Researcher: The target is calmodulin (CALM) from Mytilus.

Target sequence: MEIKKVEDLTHEEVAEFRETFNFFDKDGDGTISVSEIRNVMRNIGQNPTEADVEAILTRYDGDGNGKLDFDEFLGMIVDKLNNPETELMNAFKLFDKDKNGFVSVDELRYIVTHLGDKMTDDEVQEMFDEADLNNDGQLNYEEFVVLMAS

Starting minibinder: RRKRFRRYFAKLAAYLAAAYLARFFLPFFREARDDDDDDDDEEEAIRLLEKLFQRFARYYERYWERR

Modelled complex:
Amino acid sequence: MEIKKVEDLTHEEVAEFRETFNFFDKDGDGTISVSEIRNVMRNIGQNPTEADVEAILTRYDGDGNGKLDFDEFLGMIVDKLNNPETELMNAFKLFDKDKNGFVSVDELRYIVTHLGDKMTDDEVQEMFDEADLNNDGQLNYEEFVVLMAS
Amino acid sequence: RRKRFRRYFAKLAAYLAAAYLARFFLPFFREARDDDDDDDDEEEAIRLLEKLFQRFARYYERYWERR
């Protein structure tokens, strides 16, 4: 149930990630460009720690050729799955442009009503009424992450 | 009652984390789409992105619901 190593992935999960890897491997040489991954990580997070990004890429680009094979790609995915609270915090920080520790519930509403198994507007309102204790339309996401971790 | 809100909170957290991870792949999909306006490539990129989101969301939702 908990995924900590590449070996913990099911055969079906590996096949799905292989499909994604193959889409990026346009030349069919069994590798994808690490520089493209670095650019993507930078575009996702405003002010990601450059040291964290560089450490991840340095760890997986063992021969320094700027490319990842499939096993290295799976290792990156597993590392992110292994740190769920970190990923959640980073997601909130992406929306917190003022870096004040709060995120607008309107922005969060868009995500839960348009992606995946969509929540109804009433369900979303119930959830945010419970989470928005001071009724100012903003969520203290550090407290929310702590709640989810406990 | 508390358990119902825990399920809602887990869904919010899972969708956020999954959307963040799927966004990690978004520039790769955008580059493939811009190549020559190929509808088949766009549909494949959207399909892969949705599958990634669903896989990540399902994993994170189970992680945070705790049984």
């Amino acid at each position: 149930m908990e995924i900590k190593k590449v070996e913990d992935l099911t055969h079906e999960e590996v096949a799905e990630f292989r499909e994604t890897f193959n889409f990026f491997d346009k030349d069919g040489d069994g590798t994808i460009s690490v520089s493209e991954i670095r650019n993507v990580m930078r575009n996702i997070g405003q002010n990601p720690t450059e040291a964290d990004v560089e450490a991840i890429l340095t760890r997986y680009d063992g021969d320094g050729n700027g490319k990842l094979d499939f096993d290295e790609f799976l290792g990156m995915i597993v590392d992110k799955l292994n740190n769920p609270e970190t990923e959640l915090m980073n997601a909130f920080k992406l929306f917190d442009k003022d870096k004040n520790g709060f995120v607008s519930v309107d922005e969060l509403r868009y995500i839960v009503t348009h992606l995946g198994d969509k929540m109804t507007d009433d369900e979303v309102q119930e959830m945010f009424d419970e989470a928005d204790l001071n009724n100012d339309g903003q969520l203290n996401y550090e407290e929310f992450v702590v709640l989810m971790a406990s | 009652r508390r358990k119902r809100f825990r399920r809602y909170f887990a869904k919010l957290a899972a969708y956020l984390a999954a959307a963040y991870l799927a966004r990690f792949f978004l520039p790769f999909f955008r580059e493939a789409r811009d190549d020559d306006d190929d509808d088949d490539d766009e549909e494949e990129a959207i399909r892969l992105l949705e599958k990634l989101f669903q896989r990540f969301a399902r994993y994170y939702e189970r992680y945070w619901e705790r049984r």

Modeller: Every structure and binding outcome here is a computed prediction, with nothing measured.

Researcher: In the first trial, does p.Tyr8Arg with p.Ala10Ile and p.Tyr20Gln make a worse binder than the starting design?

Modeller: No, predicted binding is about the same, so the start remains the reference. All sit in the binder's first helix. Arg8 keeps the tyrosine's packing and adds a salt bridge to target Glu126, while Ile10 rests against target Met148. The smaller Gln20 keeps target Asn90 and Ala91 but loses the hydrophobic Ile44 and Leu94. Gains and losses may cancel.

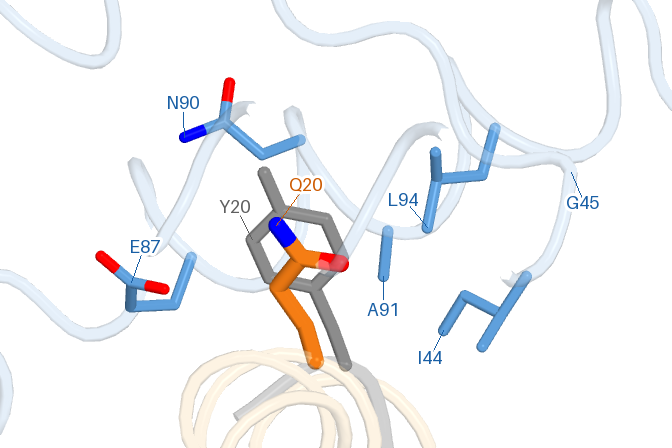
The p.Tyr20Gln site near target Ile44, Asn90, Ala91 and Leu94, with the old side chain gray, the new one orange and target residues blue. In every panel, a dashed line is a polar contact in that particular model; the text goes by what most predictions agree on, which may be fewer bonds.

Researcher: Is p.Phe9Asn with p.Leu16Tyr and p.Tyr20Trp likely to strengthen binding?

Modeller: No, it probably weakens it, and the mutations are dropped. The variant cannot be placed reliably, so I can only reason from the reference. There, binder Phe9 lies among target Met127, Phe144 and Met148, and Leu16 among target Leu88, Phe92 and Phe95. Polar asparagine would suit the first site poorly, and larger rings at 16 and 20 might not fit.

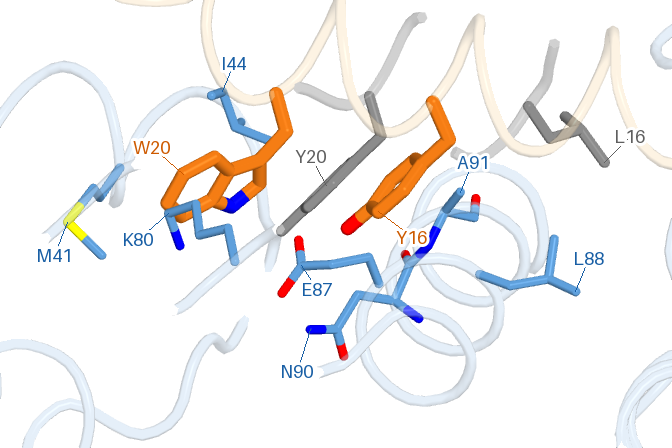
The p.Leu16Tyr and p.Tyr20Trp variant laid onto the reference pose, near target Ile44, Leu88 and Ala91.

Researcher: What is the expected outcome of p.Arg2Ile with p.Glu31Pro?

Modeller: Probably unchanged binding, so the reference stays. In the binder's opening loop, Arg2 only grazes target Glu130, whereas Ile2 packs against target Leu147. At the end of the first helix, Glu31 has no stable partner and Pro31 just brushes target Lys26. Both positions look peripheral in this design.

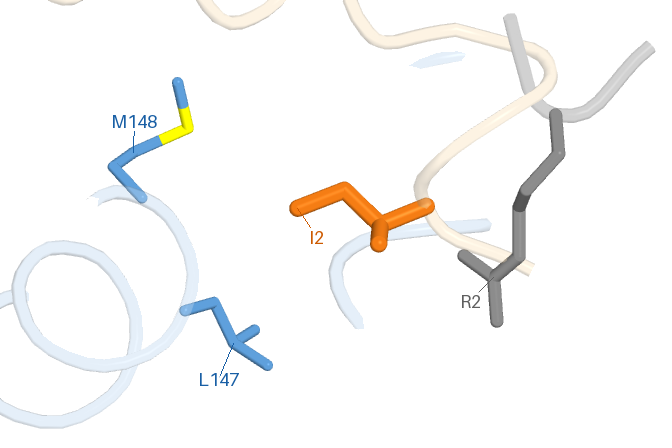
The p.Arg2Ile site beside target Leu147 and Met148, with the old binder laid onto the new pose.

Researcher: Is the variant with p.Tyr15Arg and p.Phe28Ile worth pursuing?

Modeller: Not for binding, which is predicted to be unchanged. Arg15 keeps the tyrosine's contact with target Val112 and its hydrogen bond to the backbone of target Asp117, so it seems a fair substitute. Ile28 still meets target Phe24 but no longer reaches Glu36.

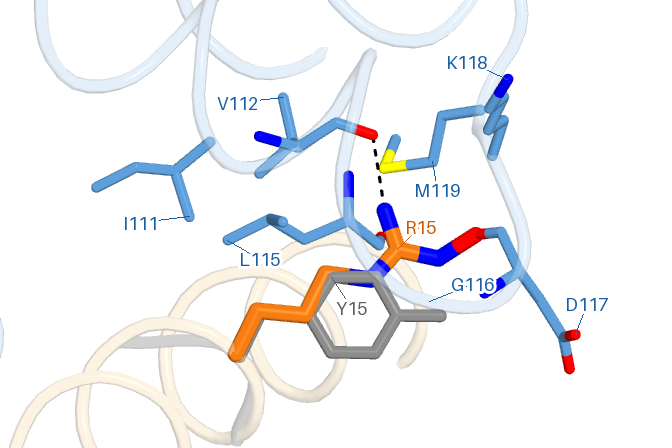
The p.Tyr15Arg site near target Val112, Gly116 and Asp117.

Researcher: What impact do p.Ala19Val, p.Arg47Met and p.Lys51Ile have on binding strength?

Modeller: Predicted strength is unaffected, and the reference stands. Val19, like the alanine, hardly reaches target Leu115. In the binder's second helix, Arg47 and Lys51 both give up salt bridges to target Glu19. Those pairs appear dispensable, perhaps because water competes for such charges.

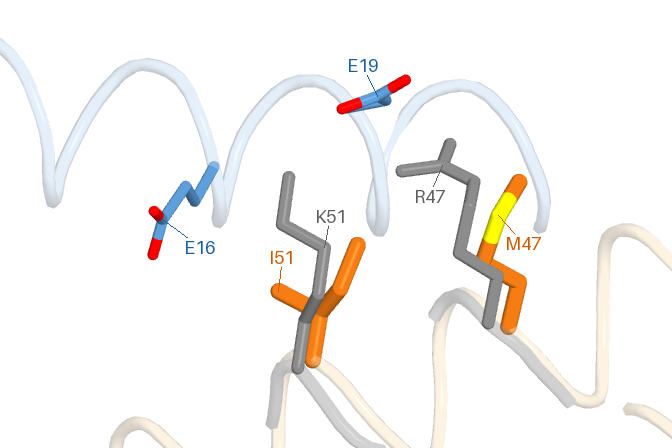
The p.Arg47Met and p.Lys51Ile sites with target Glu16 and Glu19.

Researcher: Is p.Ala45Lys with p.Leu52Val likely to hurt the interaction?

Modeller: No, it probably stays the same, and neither is kept. Lys45 loses the alanine's contact with target Phe23, and the shorter Val52 withdraws from target Phe17 to skim Thr20. Binder Phe56 picks up target Ile77, which may compensate.

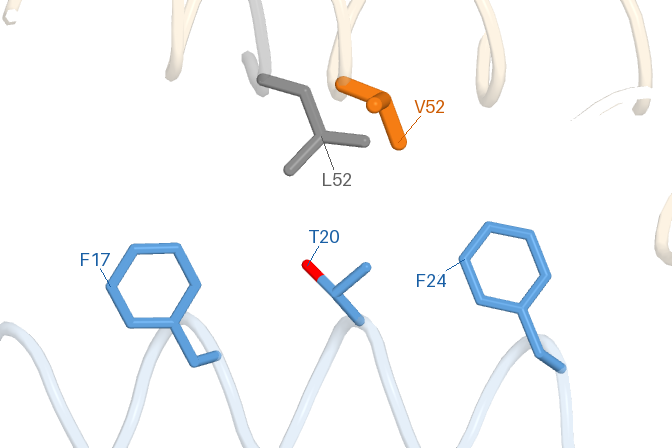
The p.Leu52Val site with target Phe17, Thr20 and Phe24.

Researcher: Is the binder worse than the reference after p.Ala17Tyr and p.Tyr20Trp?

Modeller: Yes, it is predicted to bind far worse, and no trustworthy pose emerges. In the reference, binder Ala17 sits just off target Leu88, and Tyr20 lies a helical turn away against target Ile44 and Ala91. Enlarging both may crowd this face. Trp20 also appears in the earlier unplaceable variant, but never alone.

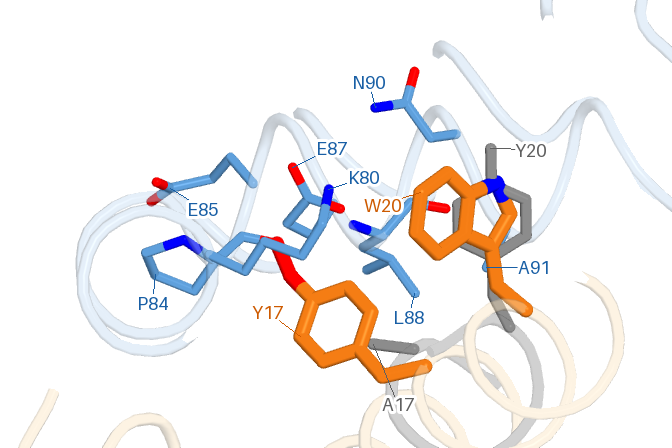
The p.Ala17Tyr and p.Tyr20Trp sites near target Glu87, Leu88, Asn90 and Ala91.

Researcher: Are p.Glu31His and p.Arg66Lys likely to strengthen binding?

Modeller: No, they are probably neutral and are left behind. Neither original residue holds a lasting contact. His31 finds none either, and Lys66, near the binder's end, merely grazes target Met1.

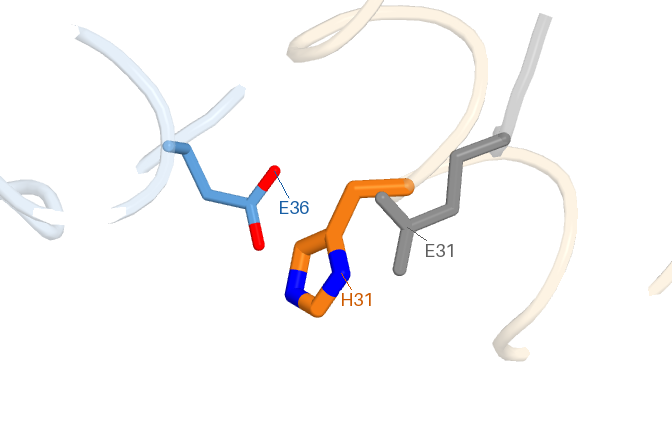
The p.Glu31His site near target Glu36.

Researcher: What should we expect from p.Pro27Leu with p.Tyr60Phe?

Modeller: Probably improved binding, and this becomes the reference. In the first helix, Pro27 touches only target Val40, while Leu27 also reaches Asn43 and Ile44. Leucine offers more hydrophobic surface and generally suits a helix better. In the second helix, Phe60 gives up a hydrogen bond to the backbone of target Lys80 but keeps Leu81 and Pro84. The added packing is a plausible cause, though neither mutation is isolated.

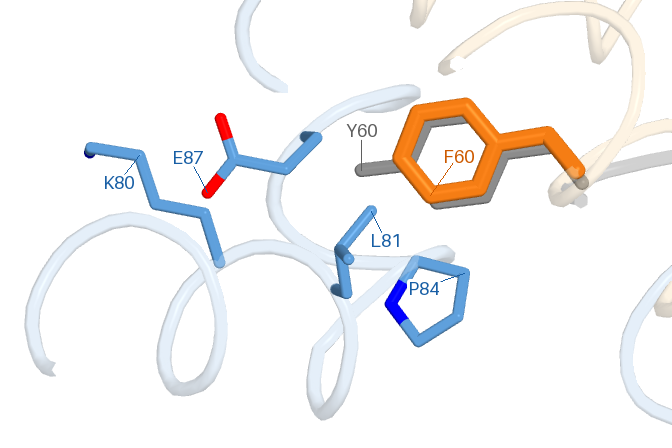
The p.Tyr60Phe site with target Lys80, Leu81 and Pro84.

Researcher: Is the variant with p.Phe29Tyr and p.Tyr59Gln worth pursuing?

Modeller: No, it is predicted to bind worse. Tyr29 shifts from target Phe24 to Phe23. Gln59 still lies against target Ile3 and Leu81, but trades a hydrogen bond to the Ile3 backbone for one to Glu13. A flexible amide may cover those hydrophobic residues less well than a ring.

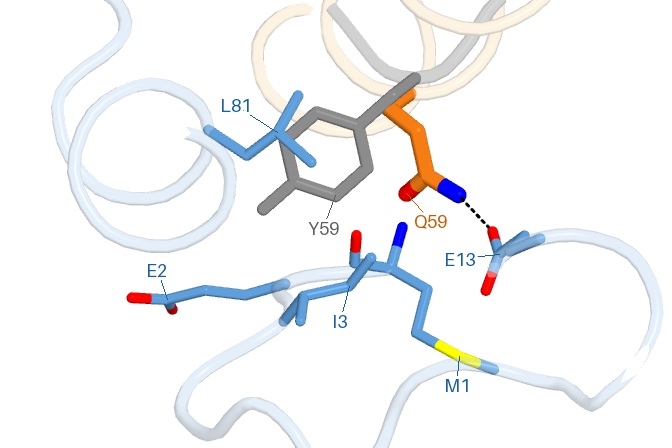
The p.Tyr59Gln site with target Ile3, Glu13 and Leu81.

Researcher: How do p.Ala17Tyr and p.Arg55Asn affect binding strength?

Modeller: Predicted strength falls sharply, with no dependable pose, so the reference holds. Binder Arg55 forms salt bridges with target Glu12, Glu13 and Glu16, which short, neutral asparagine cannot reproduce. Binder Ala17 now packs against target Glu87, and tyrosine there again accompanies a large drop. Either mutation could be responsible.

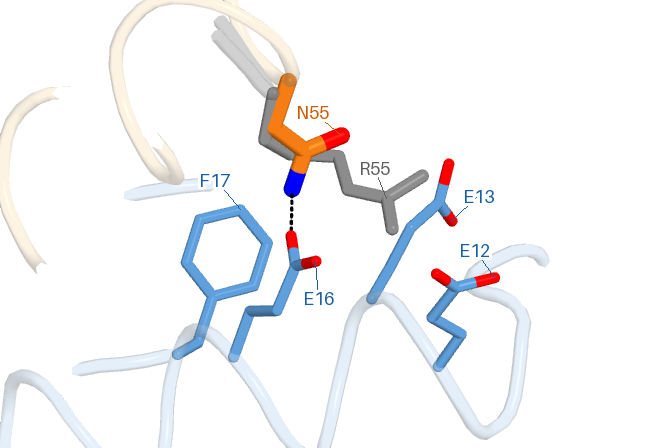
The p.Arg55Asn site with target Glu12, Glu13, Glu16 and Phe17.

Researcher: Are p.Phe5Tyr, p.Phe28Ile and p.Phe29Ile likely to hurt the interaction?

Modeller: No, it probably stays the same, as does the reference. Tyr5, in the opening loop, keeps target Glu126 and Glu130 but loses Met127. Ile28 moves from target Val34 and Ile37 to Val40, and Ile29 retains target Phe24. Hydrophobic side chains without rings seem adequate at 28 and 29.

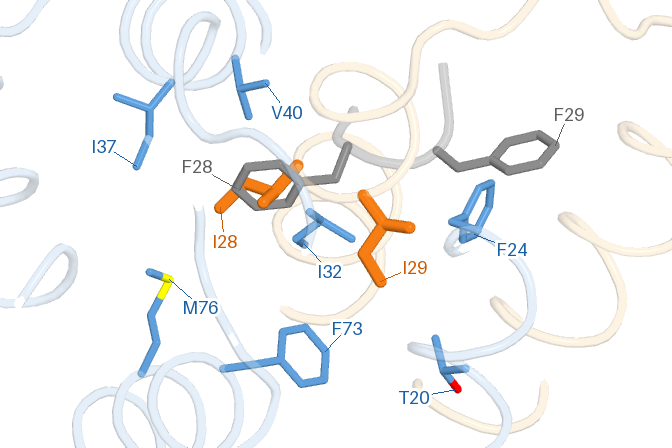
The p.Phe28Ile and p.Phe29Ile sites near target Phe24, Ile37 and Val40.

Researcher: Do p.Leu48Phe, p.Phe53Met and p.Phe60Ile make a worse binder?

Modeller: Yes, a much worse one in the prediction, and they are discarded. All are in the second helix. Met53 loses target Leu115, but Phe48 keeps target Glu19 and Phe23, and Ile60 keeps target Leu81 and Pro84. Some first-helix packing also slips, though the contacts do not fully explain so large a drop.

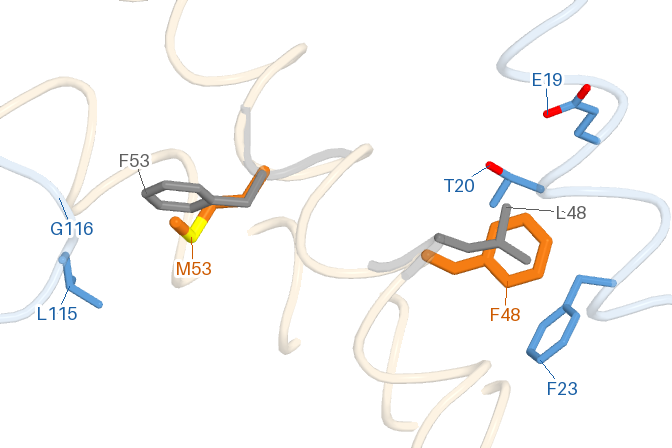
The p.Leu48Phe and p.Phe53Met sites with target Glu19, Phe23 and Leu115.

Researcher: Is p.Arg1Pro with p.Phe9Trp likely to strengthen binding?

Modeller: Yes, likely, and both enter the reference. Arg1 has no steady partner, and Pro1 only brushes target Glu130. Trp9 keeps target Met127, Ala131, Phe144 and Met148, and exchanges Glu130 and Leu147 for Phe128. The larger ring may fill this hydrophobic pocket better, although the proline could contribute too.

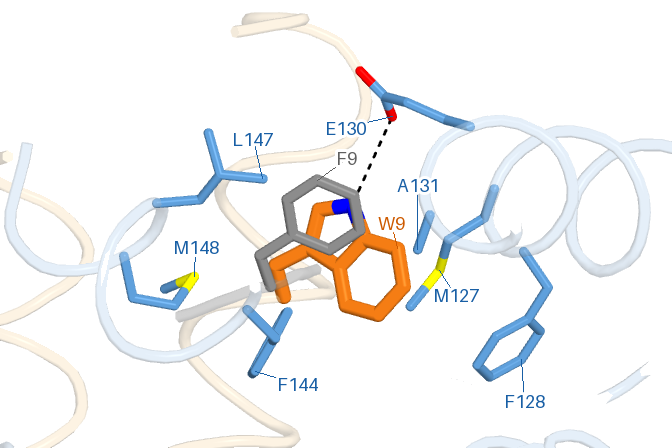
The p.Phe9Trp site among target Met127, Phe128, Phe144 and Met148.

Researcher: What is the expected outcome of p.Ala17Leu, p.Tyr20Gln and p.Leu52Ile?

Modeller: Probably greatly diminished binding, so none is kept. Leu17 leaves target Leu88 for Pro84, while still touching Glu87. Gln20 loses target Ile44, Leu94 and a hydrogen bond to Gln46, and Ile52 retains target Phe17. Gln20 is tolerated in the first trial, albeit in another background, whereas every enlargement at 17 accompanies a large loss. I suspect that position has little room.

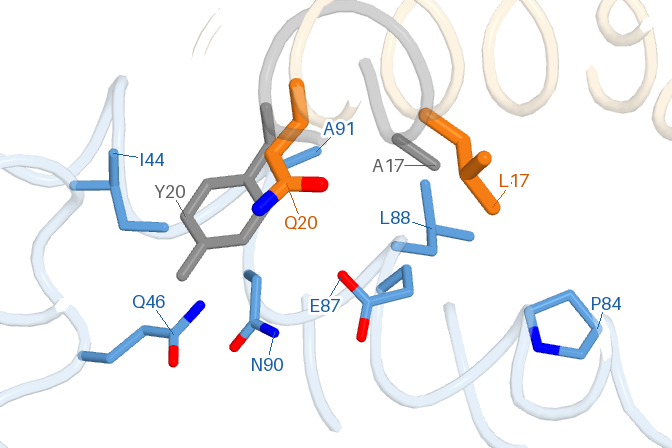
The p.Ala17Leu and p.Tyr20Gln sites near target Ile44, Gln46, Glu87 and Leu88.

Researcher: Is p.Leu48Val with p.Phe60Ile worth pursuing?

Modeller: No, predicted binding is worse. Val48 keeps target Thr20 and Phe23 and swaps Glu19 for Phe24. Ile60 has the same partners as the ring it replaces, so the contacts reveal little. Both new residues branch near the backbone, which helices tend to disfavor. Ile60 now features in two weaker variants, each also altered at 48.

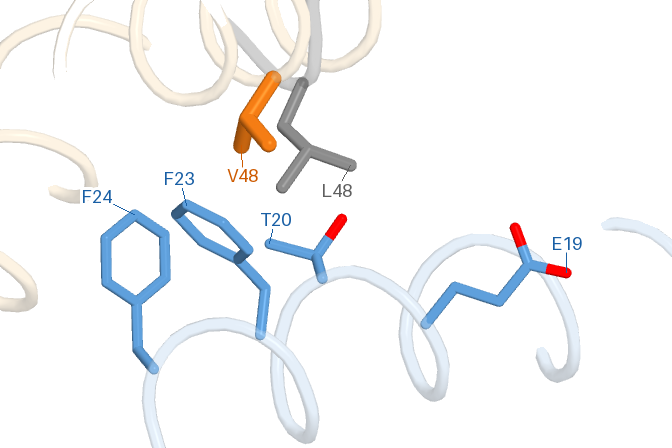
The p.Leu48Val site with target Glu19, Thr20, Phe23 and Phe24.

Researcher: What impact do p.Phe24Glu, p.Phe29Trp and p.Arg33Asn have?

Modeller: Predicted binding strength decreases, and the reference stays. Binder Phe24 packs against target Ile37, Val40 and Lys80. Glu24 makes a salt bridge to that lysine and touches target Ile44, but it sits near the like-charged target Glu87, in surroundings that probably prefer a hydrophobic group. Trp29 settles on target Phe23 and Phe24, while Asn33, in the connecting loop, loses target Phe24 and most of its hold on Lys26.

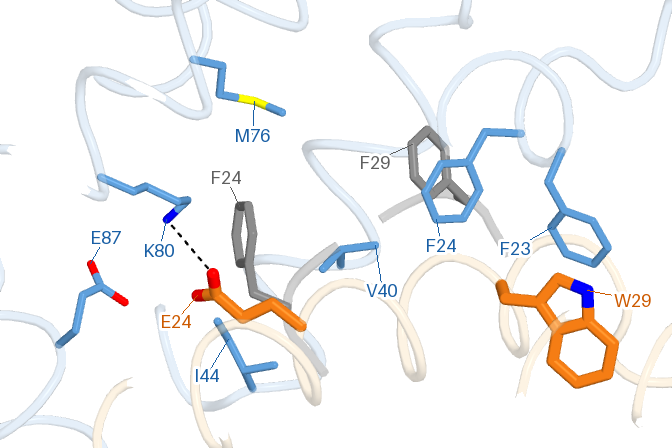
The p.Phe24Glu and p.Phe29Trp sites near target Phe23, Phe24, Lys80 and Glu87.

Researcher: Are p.Leu27Tyr, p.Phe28Ile and p.Phe29Trp likely to hurt the interaction?

Modeller: No, they are predicted to help, and this becomes the reference. Tyr27 keeps target Asn43 and exchanges Ile44 for Val40. Ile28 narrows its contacts to target Val40, and Trp29 gives up target Thr20, Ile32 and Phe73 to lie on Phe23 and Phe24. Binder Tyr20 and Arg23 gain hydrogen bonds to the target backbone at Ile44 and Asn43, respectively. This end of the helix may seat better as a whole, since Ile28 and Trp29 each appear earlier in variants that bring no gain.

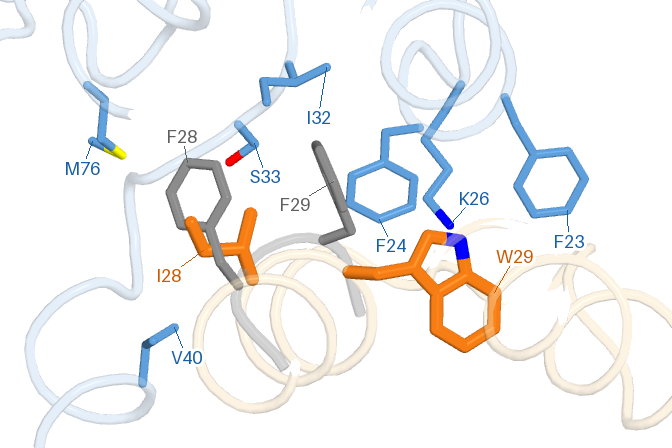
The p.Phe28Ile and p.Phe29Trp sites near target Phe23, Phe24 and Val40.

Researcher: Is the binder worse after p.Glu31Gln, p.Tyr59Met and p.Tyr63Thr?

Modeller: Yes, far worse in the prediction, so they are dropped. Binder Glu31 now hydrogen bonds to target Asn39 and Asn43, and Gln31 loses both. Met59 abandons target Glu2 and Ile3 for Glu13 and Phe17, keeping Leu81. Thr63 touches target Leu81 but loses Pro84 and the hydrogen bond to Glu85. The binder probably loosens at both sites.

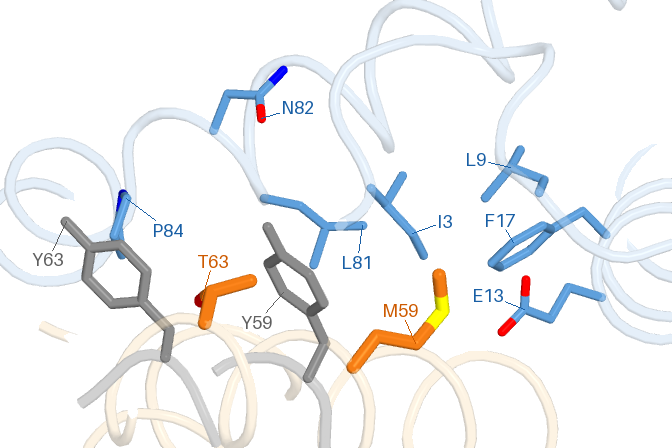
The p.Tyr59Met and p.Tyr63Thr sites near target Ile3, Phe17, Leu81 and Pro84.

Researcher: Which design is best overall?

Modeller: The current reference, predicted to bind far better than the start, with a confidently modelled interface. Relative to the start, it carries p.Arg1Pro, p.Phe9Trp, p.Pro27Tyr, p.Phe28Ile, p.Phe29Trp and p.Tyr60Phe.

Final sequence: PRKRFRRYWAKLAAYLAAAYLARFFLYIWREARDDDDDDDDEEEAIRLLEKLFQRFARYFERYWERR

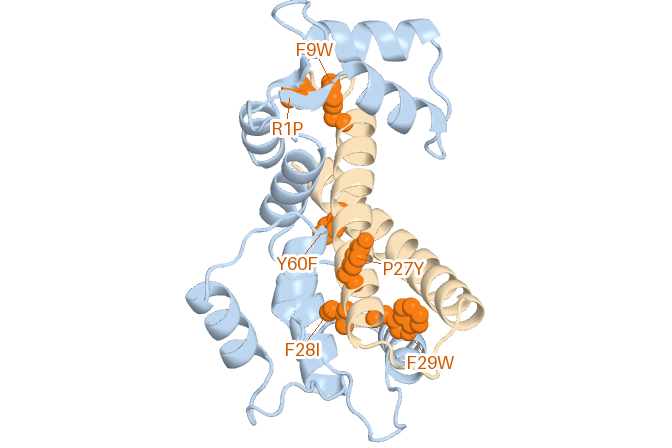
The final complex, with the target pale blue, the binder pale orange and side chains that differ from the start as orange spheres.

Researcher: What does this target want from a binder?

Modeller: The predictions favor hydrophobic packing along both helices, though the grouped mutations leave individual roles inferred. On the first helix, they favor tryptophan at 9 in the target's methionine and phenylalanine pocket, leucines at 12 and 16, a small alanine at 17, tyrosine at 20 and phenylalanine at 24. Tyr27, Ile28 and Trp29 work as a set against target Val40, Phe23 and Phe24, with Glu31 hydrogen bonding nearby.

On the second helix, they favor leucine at 48, Arg55 facing the target's glutamate cluster, and rings at 59, 60 and 63 along target Ile3, Leu81 and Pro84. The salt bridges from 47 and 51 look optional. The predictions argue against bulk at 17, tryptophan at 20, polar or charged residues at 9 and 24, and removing those second-helix rings.